Interface edits in a minibinder against a rubrerythrin diiron-binding domain-containing protein

The target is a rubrerythrin diiron-binding domain-containing protein from Bacteria division WOR-3.

Target sequence: MAELRSISDLLEVAIRVERCLLDFYKKMRDQIEHSYGRDQFDSLASEEQTHVVMLRRFLDGIGEDEDGFRLKRGQVKSQNGLVSHAMRVFSRAEEMTRTDDALEALSIGMELEMESIFYFTELHDMFQGEQQDLIAHILKNEKSHLLRLIAMTKKTEF

Starting binder sequence: SKRRQKRILLRLAKRFARKLKGYITKEEMREILSVLADDDDDDDPGLTDEEIEEIIEEILRNQ

The predicted pose of the binder on its target:
Amino acid sequence: MAELRSISDLLEVAIRVERCLLDFYKKMRDQIEHSYGRDQFDSLASEEQTHVVMLRRFLDGIGEDEDGFRLKRGQVKSQNGLVSHAMRVFSRAEEMTRTDDALEALSIGMELEMESIFYFTELHDMFQGEQQDLIAHILKNEKSHLLRLIAMTKKTEF
Amino acid sequence: SKRRQKRILLRLAKRFARKLKGYITKEEMREILSVLADDDDDDDPGLTDEEIEEIIEEILRNQ
């Protein structure tokens, strides 16, 4: 029987998901010539950095209550779904090494945000109270990132 | 390339809306699909608000 993973392990994966998004947006910022696109990707990167900080504080604040670090057996199946979404973020971000097509770059960003939305939605359901509210805040922000990326695709000058 | 871009956006927006069913609100789904709406005096009209609503209803009905 595989050992149940701790909540801390899932938060570490969440941090890695956010860092993948951060690194992707930094790469796009560095490649974009138009100031509008650069400013948008810089803003997106800054918000992902904030999420990294928030999640690190959350992780550091997990107390000595060892019961809080253990997932219920039913949540093990949900954890496998979480890992699958995180792996898709990691894999898709790595595929993006270079692109000459801004629309392709934006579509990759939208896919990364979609998978992060899946990840944080599932993660949200594993917490209650203030911890759940923190995850909900990040989730809401990731949804807004998807909409901002869509709005950027509607601009002809990018 | 403007026509190709629009076709890609249509495909991506529908794909994302379907995959995000149950994870986003109906208003958020409508915003995703709104990229398909025609807000220019362009030579290729996009989807109307009514067509967007029909797509949303189709996605939500498919359980």

All structures and outcomes described here are computational predictions of the interface, and none has been measured.

Round 1 makes the edit L12V in the starting binder, the first parent, and is predicted to weaken binding. Binder Leu12, in helix 1, only grazes target Ser107, yet with valine no reliable complex is obtained. So slight a contact does not explain the loss, though the poorer helix propensity of β-branched valine may contribute. The parent is kept.

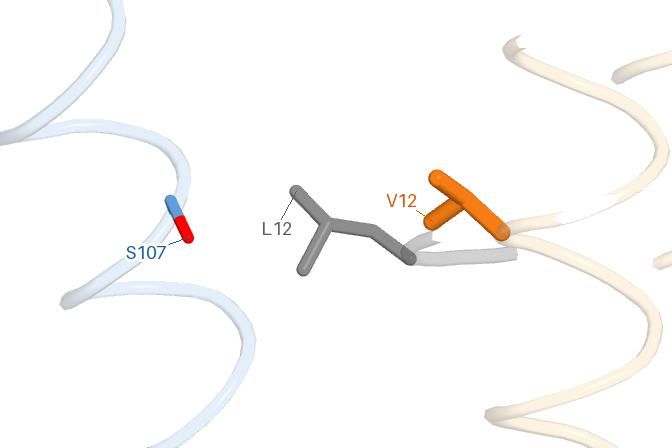
L12V near target Ser107, with the old side chain in gray, the new one in orange and target residues in blue. These views use one predicted model apiece and draw its polar contacts as dashes; the description keeps to bonds found in a majority of the models.

Round 2 tests L9A, also in helix 1, and gives a predicted gain. Alanine packs against target Thr153 as leucine did, while binder Leu12 now reaches target Met110 and binder Phe16 reaches target Leu146. The smaller side chain probably lets the helix settle against these nonpolar residues. L9A is carried forward.

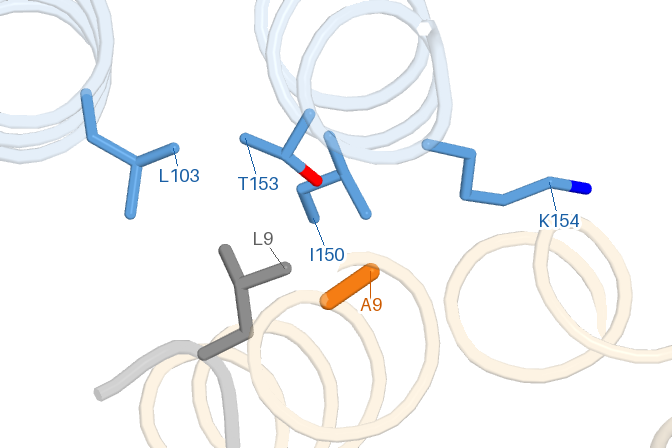
L9A with target Leu103, Ile150, Thr153 and Lys154.

Round 3 combines E28L and D38F, and the variant is predicted to bind far more weakly. In the parent, Glu28 of helix 2 lies against target Lys143 and forms a salt bridge with it, whereas loop residue Asp38 just brushes target Lys154. The variant has no dependable placement. Losing the salt bridge is a plausible cause, but both edits trade an acid for a hydrophobic group beside a lysine, and their effects cannot be separated.

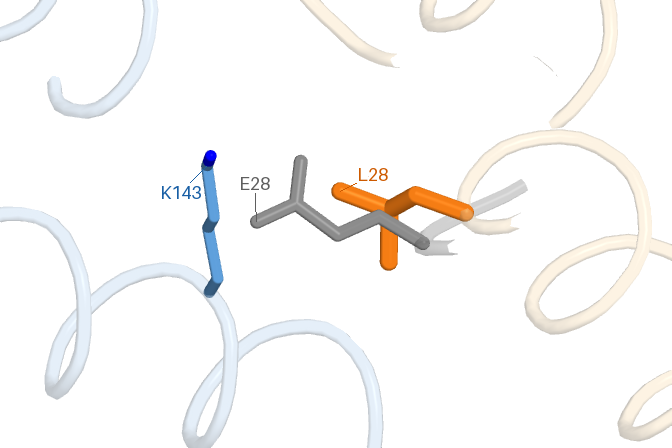
E28L beside target Lys143.

In round 4, A9L, L36P and Q63N together bring a large predicted loss. Restoring binder Leu9 keeps the contact with target Thr153 but removes those with target Met110 and Leu146 gained in round 2. Binder Leu36 rested on target Lys154, which proline hardly reaches, and proline may also distort helix 2. Binder position 63 has no stable target contact in either form. The first two edits are the likelier causes.

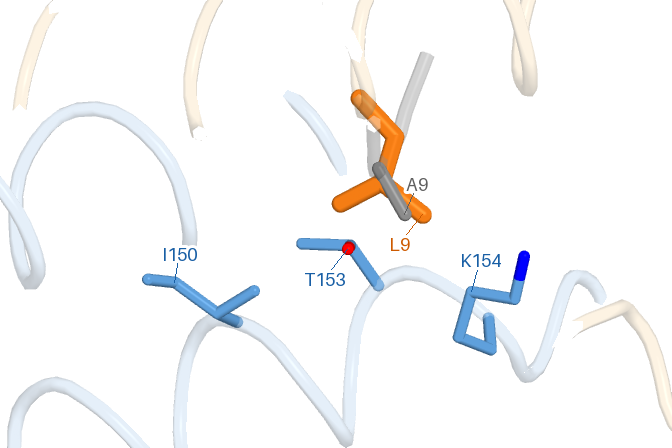
A9L with target Ile150, Thr153 and Lys154.

Round 5 pairs L20E with E28W and is predicted to weaken binding greatly. Binder Leu20, in helix 1, normally sits on a hydrophobic patch formed by target Met114, Ile117 and Phe118, where a carboxylate would be costly to bury. Tryptophan, meanwhile, cannot replace the salt bridge from binder Glu28 to target Lys143. Either change could explain why the model finds no convincing binding mode.

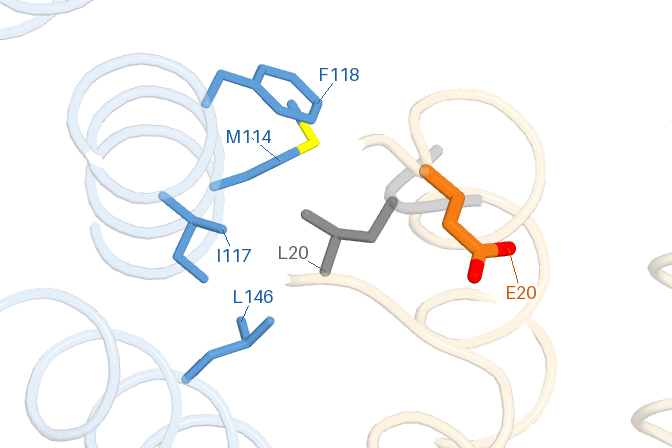
L20E, with the variant overlaid on the parent's pose, near target Met114, Ile117, Phe118 and Leu146.

Round 6 introduces I32Y in helix 2 and leaves predicted binding about the same. Isoleucine packs on target Leu147; tyrosine keeps this, adds target Leu146 and hydrogen-bonds to the backbone of target Lys143. However, binder Glu31 loses target Leu147 and binder Val35 loses target Ile150, so the new contacts seem to be offset by those given up nearby. The edit is not retained.

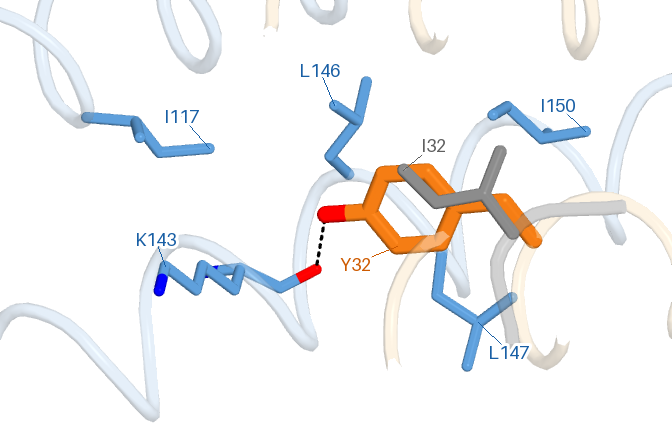
I32Y among target Ile117, Lys143, Leu146, Leu147 and Ile150.

Round 7 makes the helix 1 edit K19R, with no appreciable change in predicted binding. Both side chains lie along target Met114, and arginine adds a salt bridge to target Glu111. Surface ion pairs compete with water, which may be why this one brings no clear benefit. The parent keeps lysine.

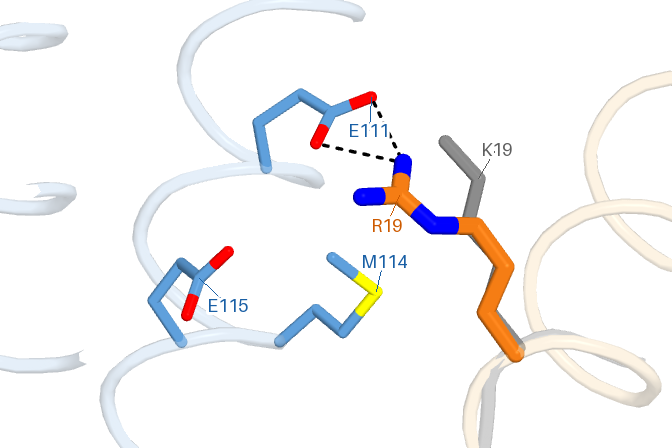
K19R with target Glu111, Met114 and Glu115.

In round 8, K19Q is predicted to be roughly neutral. Glutamine still packs on target Met114, and farther along the helix binder Gln5 and Ile8 pick up target Lys154 and Thr153, respectively. Binder position 19 apparently does not need a charge, perhaps because the methylene groups of all three side chains serve equally against methionine. The parent is unchanged.

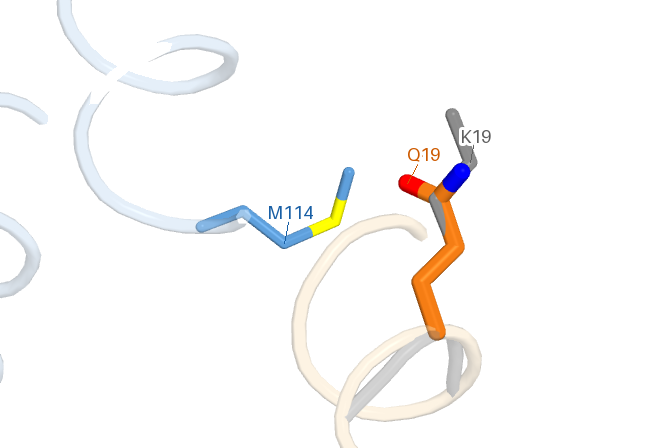
K19Q beside target Met114.

Round 9 brings together K6R, K19R and L36F, and the variant is predicted to bind more tightly. Binder Phe36 covers target Ile150 as well as Lys154, where leucine reached only the lysine. Binder Arg19 again pairs with target Glu111, and position 6 makes no lasting contact before or after. Some packing is lost, between binder Phe16 and target Leu146, and between binder Glu31 and Ile32 and target Leu147. Since K19R alone was neutral, the broader reach of Phe36 is an appealing explanation, but it is not isolated. All three edits enter the parent.

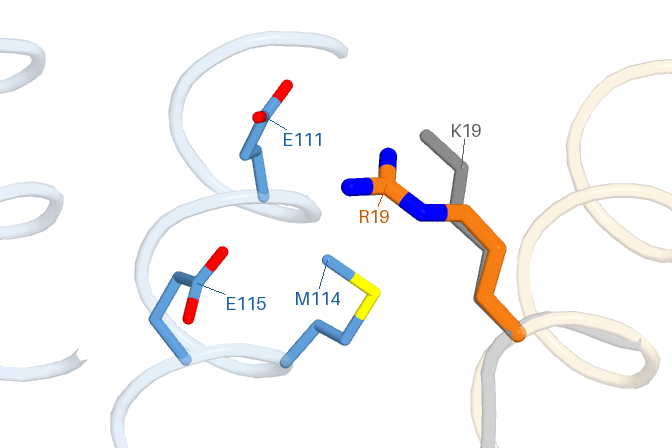
K19R shown against target Glu111, Met114 and Glu115.

Round 10 applies I32Y to this new parent, and predicted binding is essentially unchanged. Binder Ile32 now makes only glancing contact with target Leu147 and Ile150. Tyrosine packs on both and on Leu146, hydrogen-bonds to the target Lys143 backbone, and is accompanied by contact between binder Val35 and target Ile150. Possibly cancelling this, binder Arg19 loses its salt bridge and binder Gln5 its hydrogen bond to the target Thr156 backbone. The edit is set aside.

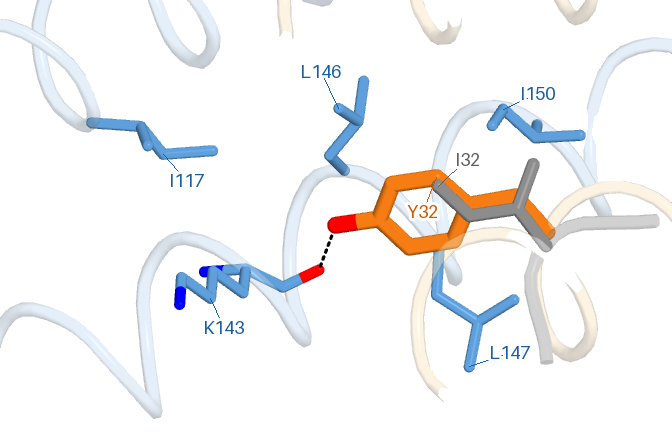
I32Y with target Ile117, Lys143, Leu146, Leu147 and Ile150.

Round 11 tests F16Y, R19K and F36V, which give neither a predicted gain nor a loss. In helix 1, binder Tyr16 keeps the phenylalanine's packing on target Met110 and Met114 and exchanges Glu111 for Leu146. Binder Lys19 stays on Met114 without the salt bridge. Binder Val36 gives up target Ile150 and scarcely meets Lys154, but binder Val35 takes up Ile150, amid other small shifts. Phe36 is thus dispensable in this combination, perhaps because other contacts compensate. The parent stands.

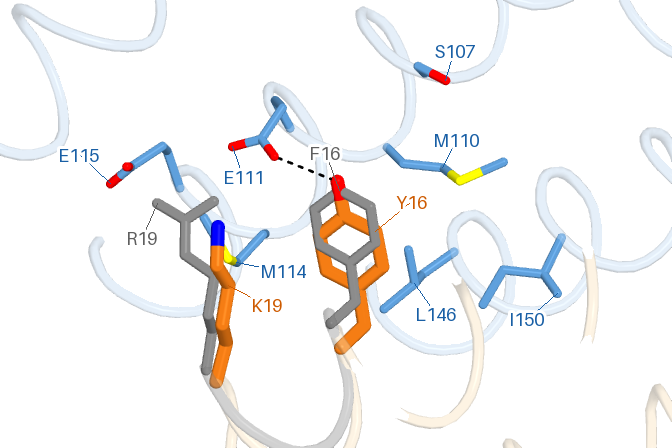
F16Y and R19K with target residues including Met110, Glu111, Met114 and Leu146.

Round 12 combines Y23F with V35T, for a predicted loss. In the loop between helices 1 and 2, Phe23 keeps the tyrosine's packing on target Phe118 and Thr121, but the hydrogen bond from its backbone to target Lys143 disappears. In helix 2, Thr35 keeps its backbone hydrogen bond to target Lys154 but loses the valine's packing on target Leu147 and Ala151, as might be expected of a more polar group. Either could be responsible, and a new salt bridge from binder Arg15 to target Glu111 does not make up the difference.

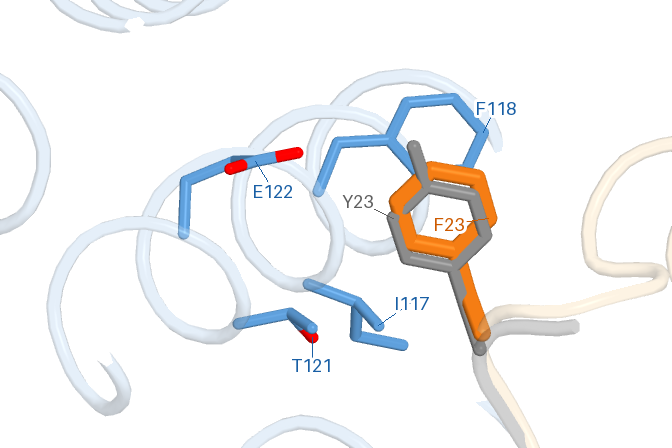
Y23F with target Ile117, Phe118, Thr121 and Glu122.

In round 13, F16W and L20Q are predicted to weaken binding sharply. The parent's Phe16 rests on target Met110, Glu111 and Met114, and its Leu20 continues the packing across Met114, Ile117 and Phe118. The variant cannot be positioned with confidence. The larger indole may crowd the first site, or the polar amide may be poorly accommodated in the second.

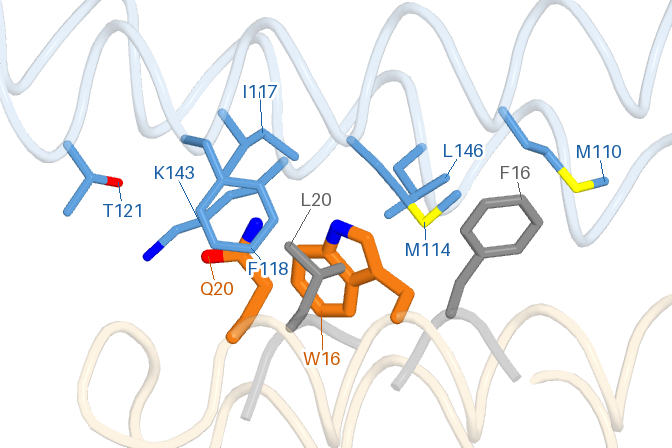
F16W and L20Q with target residues including Met110, Met114, Ile117 and Phe118.

Round 14 introduces R19V, Y23Q and I24D, and the result is a large predicted loss. The edits replace the binder arginine that engages target Glu111 and Met114, the ring that lies on target Phe118 and Thr121, and the loop isoleucine that packs on target Lys143. No trustworthy complex emerges. Aspartate might in principle pair with that lysine, but the combined loss of nonpolar surface probably dominates.

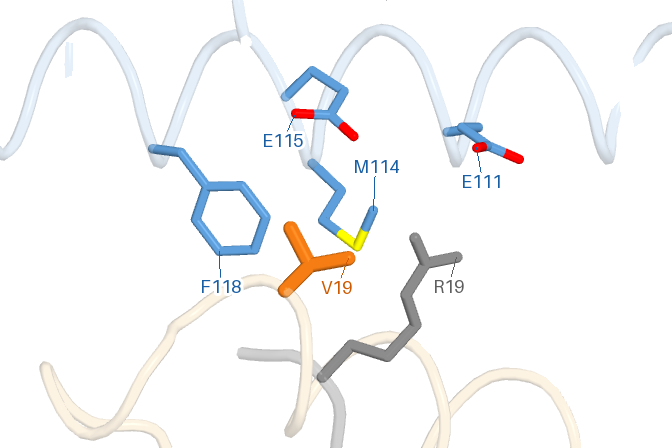
R19V, with the variant superimposed on the parent's pose, near target Glu111, Met114, Glu115 and Phe118.

Round 15 makes the edit K14I, and the variant is predicted to bind about as tightly as the parent. Neither side chain at this helix 1 position has a persistent target contact, which fits the indifference to so different a residue. Elsewhere, binder Gln5 exchanges its hydrogen bond to the target Thr156 backbone for simple packing. The edit is not kept.

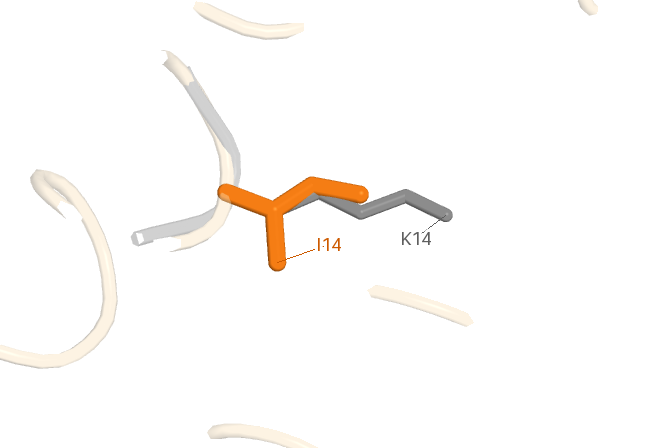
K14I, with no target residue close enough to be drawn.

Round 16 pairs A13H with L20F and is predicted to bind much more weakly. Binder Ala13, in helix 1, packs on target Ile150, while binder Leu20 occupies the patch of target Met114, Ile117 and Phe118. With rings at both positions, the binding mode is uncertain. Phenylalanine preserves hydrophobicity, so excess bulk at one or both sites is a reasonable inference.

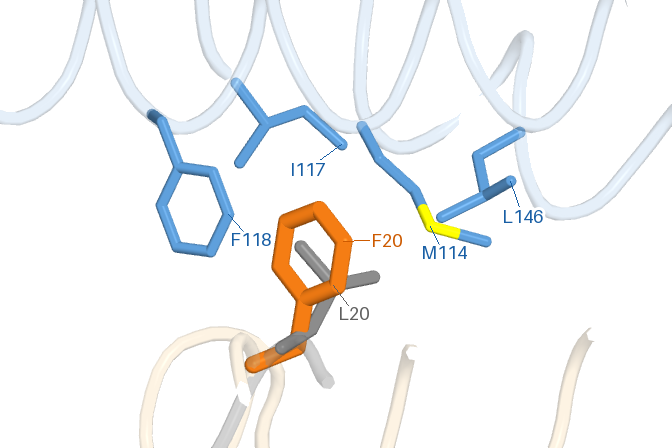
L20F with target Met114, Ile117, Phe118 and Leu146.

Round 17 combines L20F, Y23I and F36I, and predicted binding is far weaker. The parent's contacts from Leu20 and Tyr23 converge on target Phe118, and those from Phe36 cover target Ile150 and Lys154. The replacements are all hydrophobic, yet yield no reliable pose, suggesting that shape matters too. Every variant lacking binder Leu20 has fared poorly, although each carries other edits. The parent is retained.

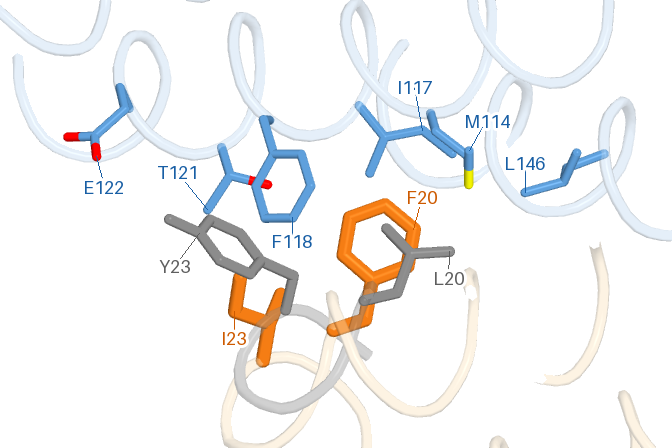
L20F and Y23I with target residues including Met114, Ile117, Phe118 and Thr121.

In round 18, E28Q alone gives a predicted loss. Glutamine is close to glutamate in size but uncharged; it loses the salt bridge and makes only marginal contact with target Lys143. Binder Gln5, Ala9 and Ala13 also lose contacts with target Thr156, Lys154 and Ile150, respectively. This suggests that the charge pair helps hold the whole binder in place, consistent with rounds 3 and 5. Glu28 stays.

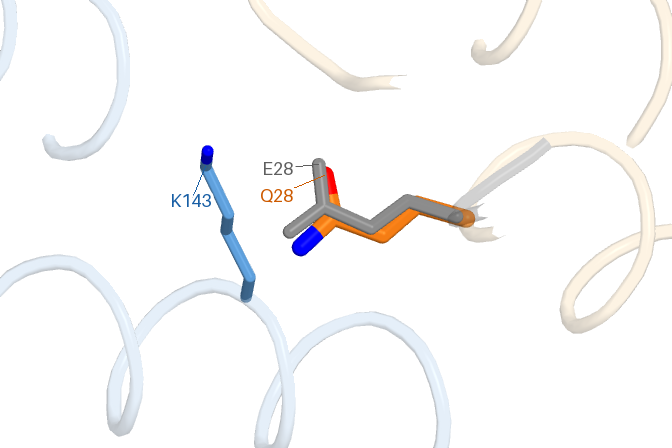
E28Q beside target Lys143.

Round 19 joins A17I to I32Y and is predicted to strengthen binding. Where binder Ile32 only skimmed the surface, Tyr32 packs on target Leu146, Leu147 and Ile150 and hydrogen-bonds to the Lys143 backbone. Binder Val35 gains Ile150, while binder Ile8 loses target Leu103 and binder Gln5 trades its hydrogen bond to target Thr156 for packing. Because I32Y alone was neutral in this parent, the gain appears to need A17I, although neither residue at this helix 1 position steadily touches the target. Isoleucine may support the binder's own fold, but the contacts do not establish this. Both edits are carried forward.

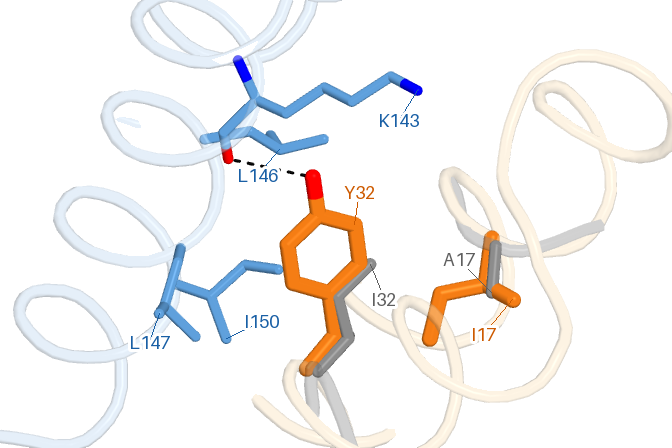
I32Y and A17I with target Lys143, Leu146, Leu147 and Ile150.

The best design overall carries K6R, L9A, A17I, K19R, I32Y and L36F. Its interface is modelled with confidence, and it is predicted to bind far more tightly than the starting binder.

Final binder sequence: SKRRQRRIALRLAKRFIRRLKGYITKEEMREYLSVFADDDDDDDPGLTDEEIEEIIEEILRNQ

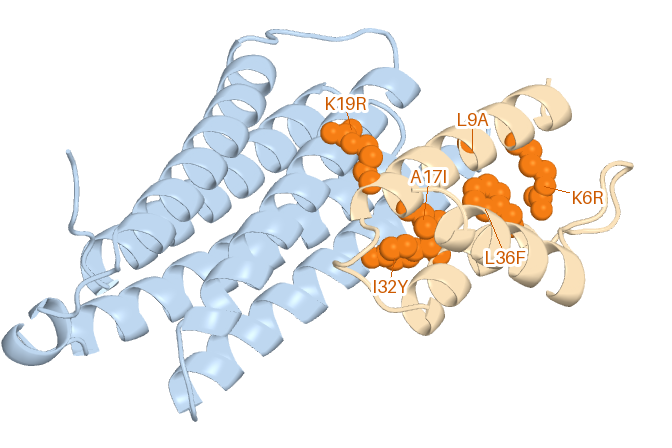
The whole final complex, with the target in pale blue, the binder in pale orange and side chains that differ from the start as orange spheres.

The predictions favor a binder that fits closely over the target's nonpolar helical surface. On one side, that means an aromatic ring at binder position 16 for target Met110 and Met114, leucine at 20 for target Met114, Ile117 and Phe118, and tyrosine at 23 for target Phe118 and Thr121. On the other, they favor alanine at binder positions 9 and 13, facing target Thr153 and Ile150, with Tyr32, Val35 and Phe36 covering the stretch from target Leu146 to Lys154. Tyr32 accompanies a gain only with Ile17, and Phe36 is replaceable in one combination. Target Lys143 calls for an acidic partner, supplied by binder Glu28 and supported by packing from Ile24. Binder position 19 accepts lysine, arginine or glutamine, and position 14 tolerates isoleucine.

On single-edit evidence, the predictions disfavor leucine at binder position 9, valine at 12 and removal of the charge at 28. Less directly, from combined edits, they argue against polar or bulkier replacements for Leu20, larger rings at 16, histidine at 13, nonaromatic residues at 23, threonine at 35 and proline at 36. Added contacts tend to bring no predicted gain when they come at the expense of existing ones.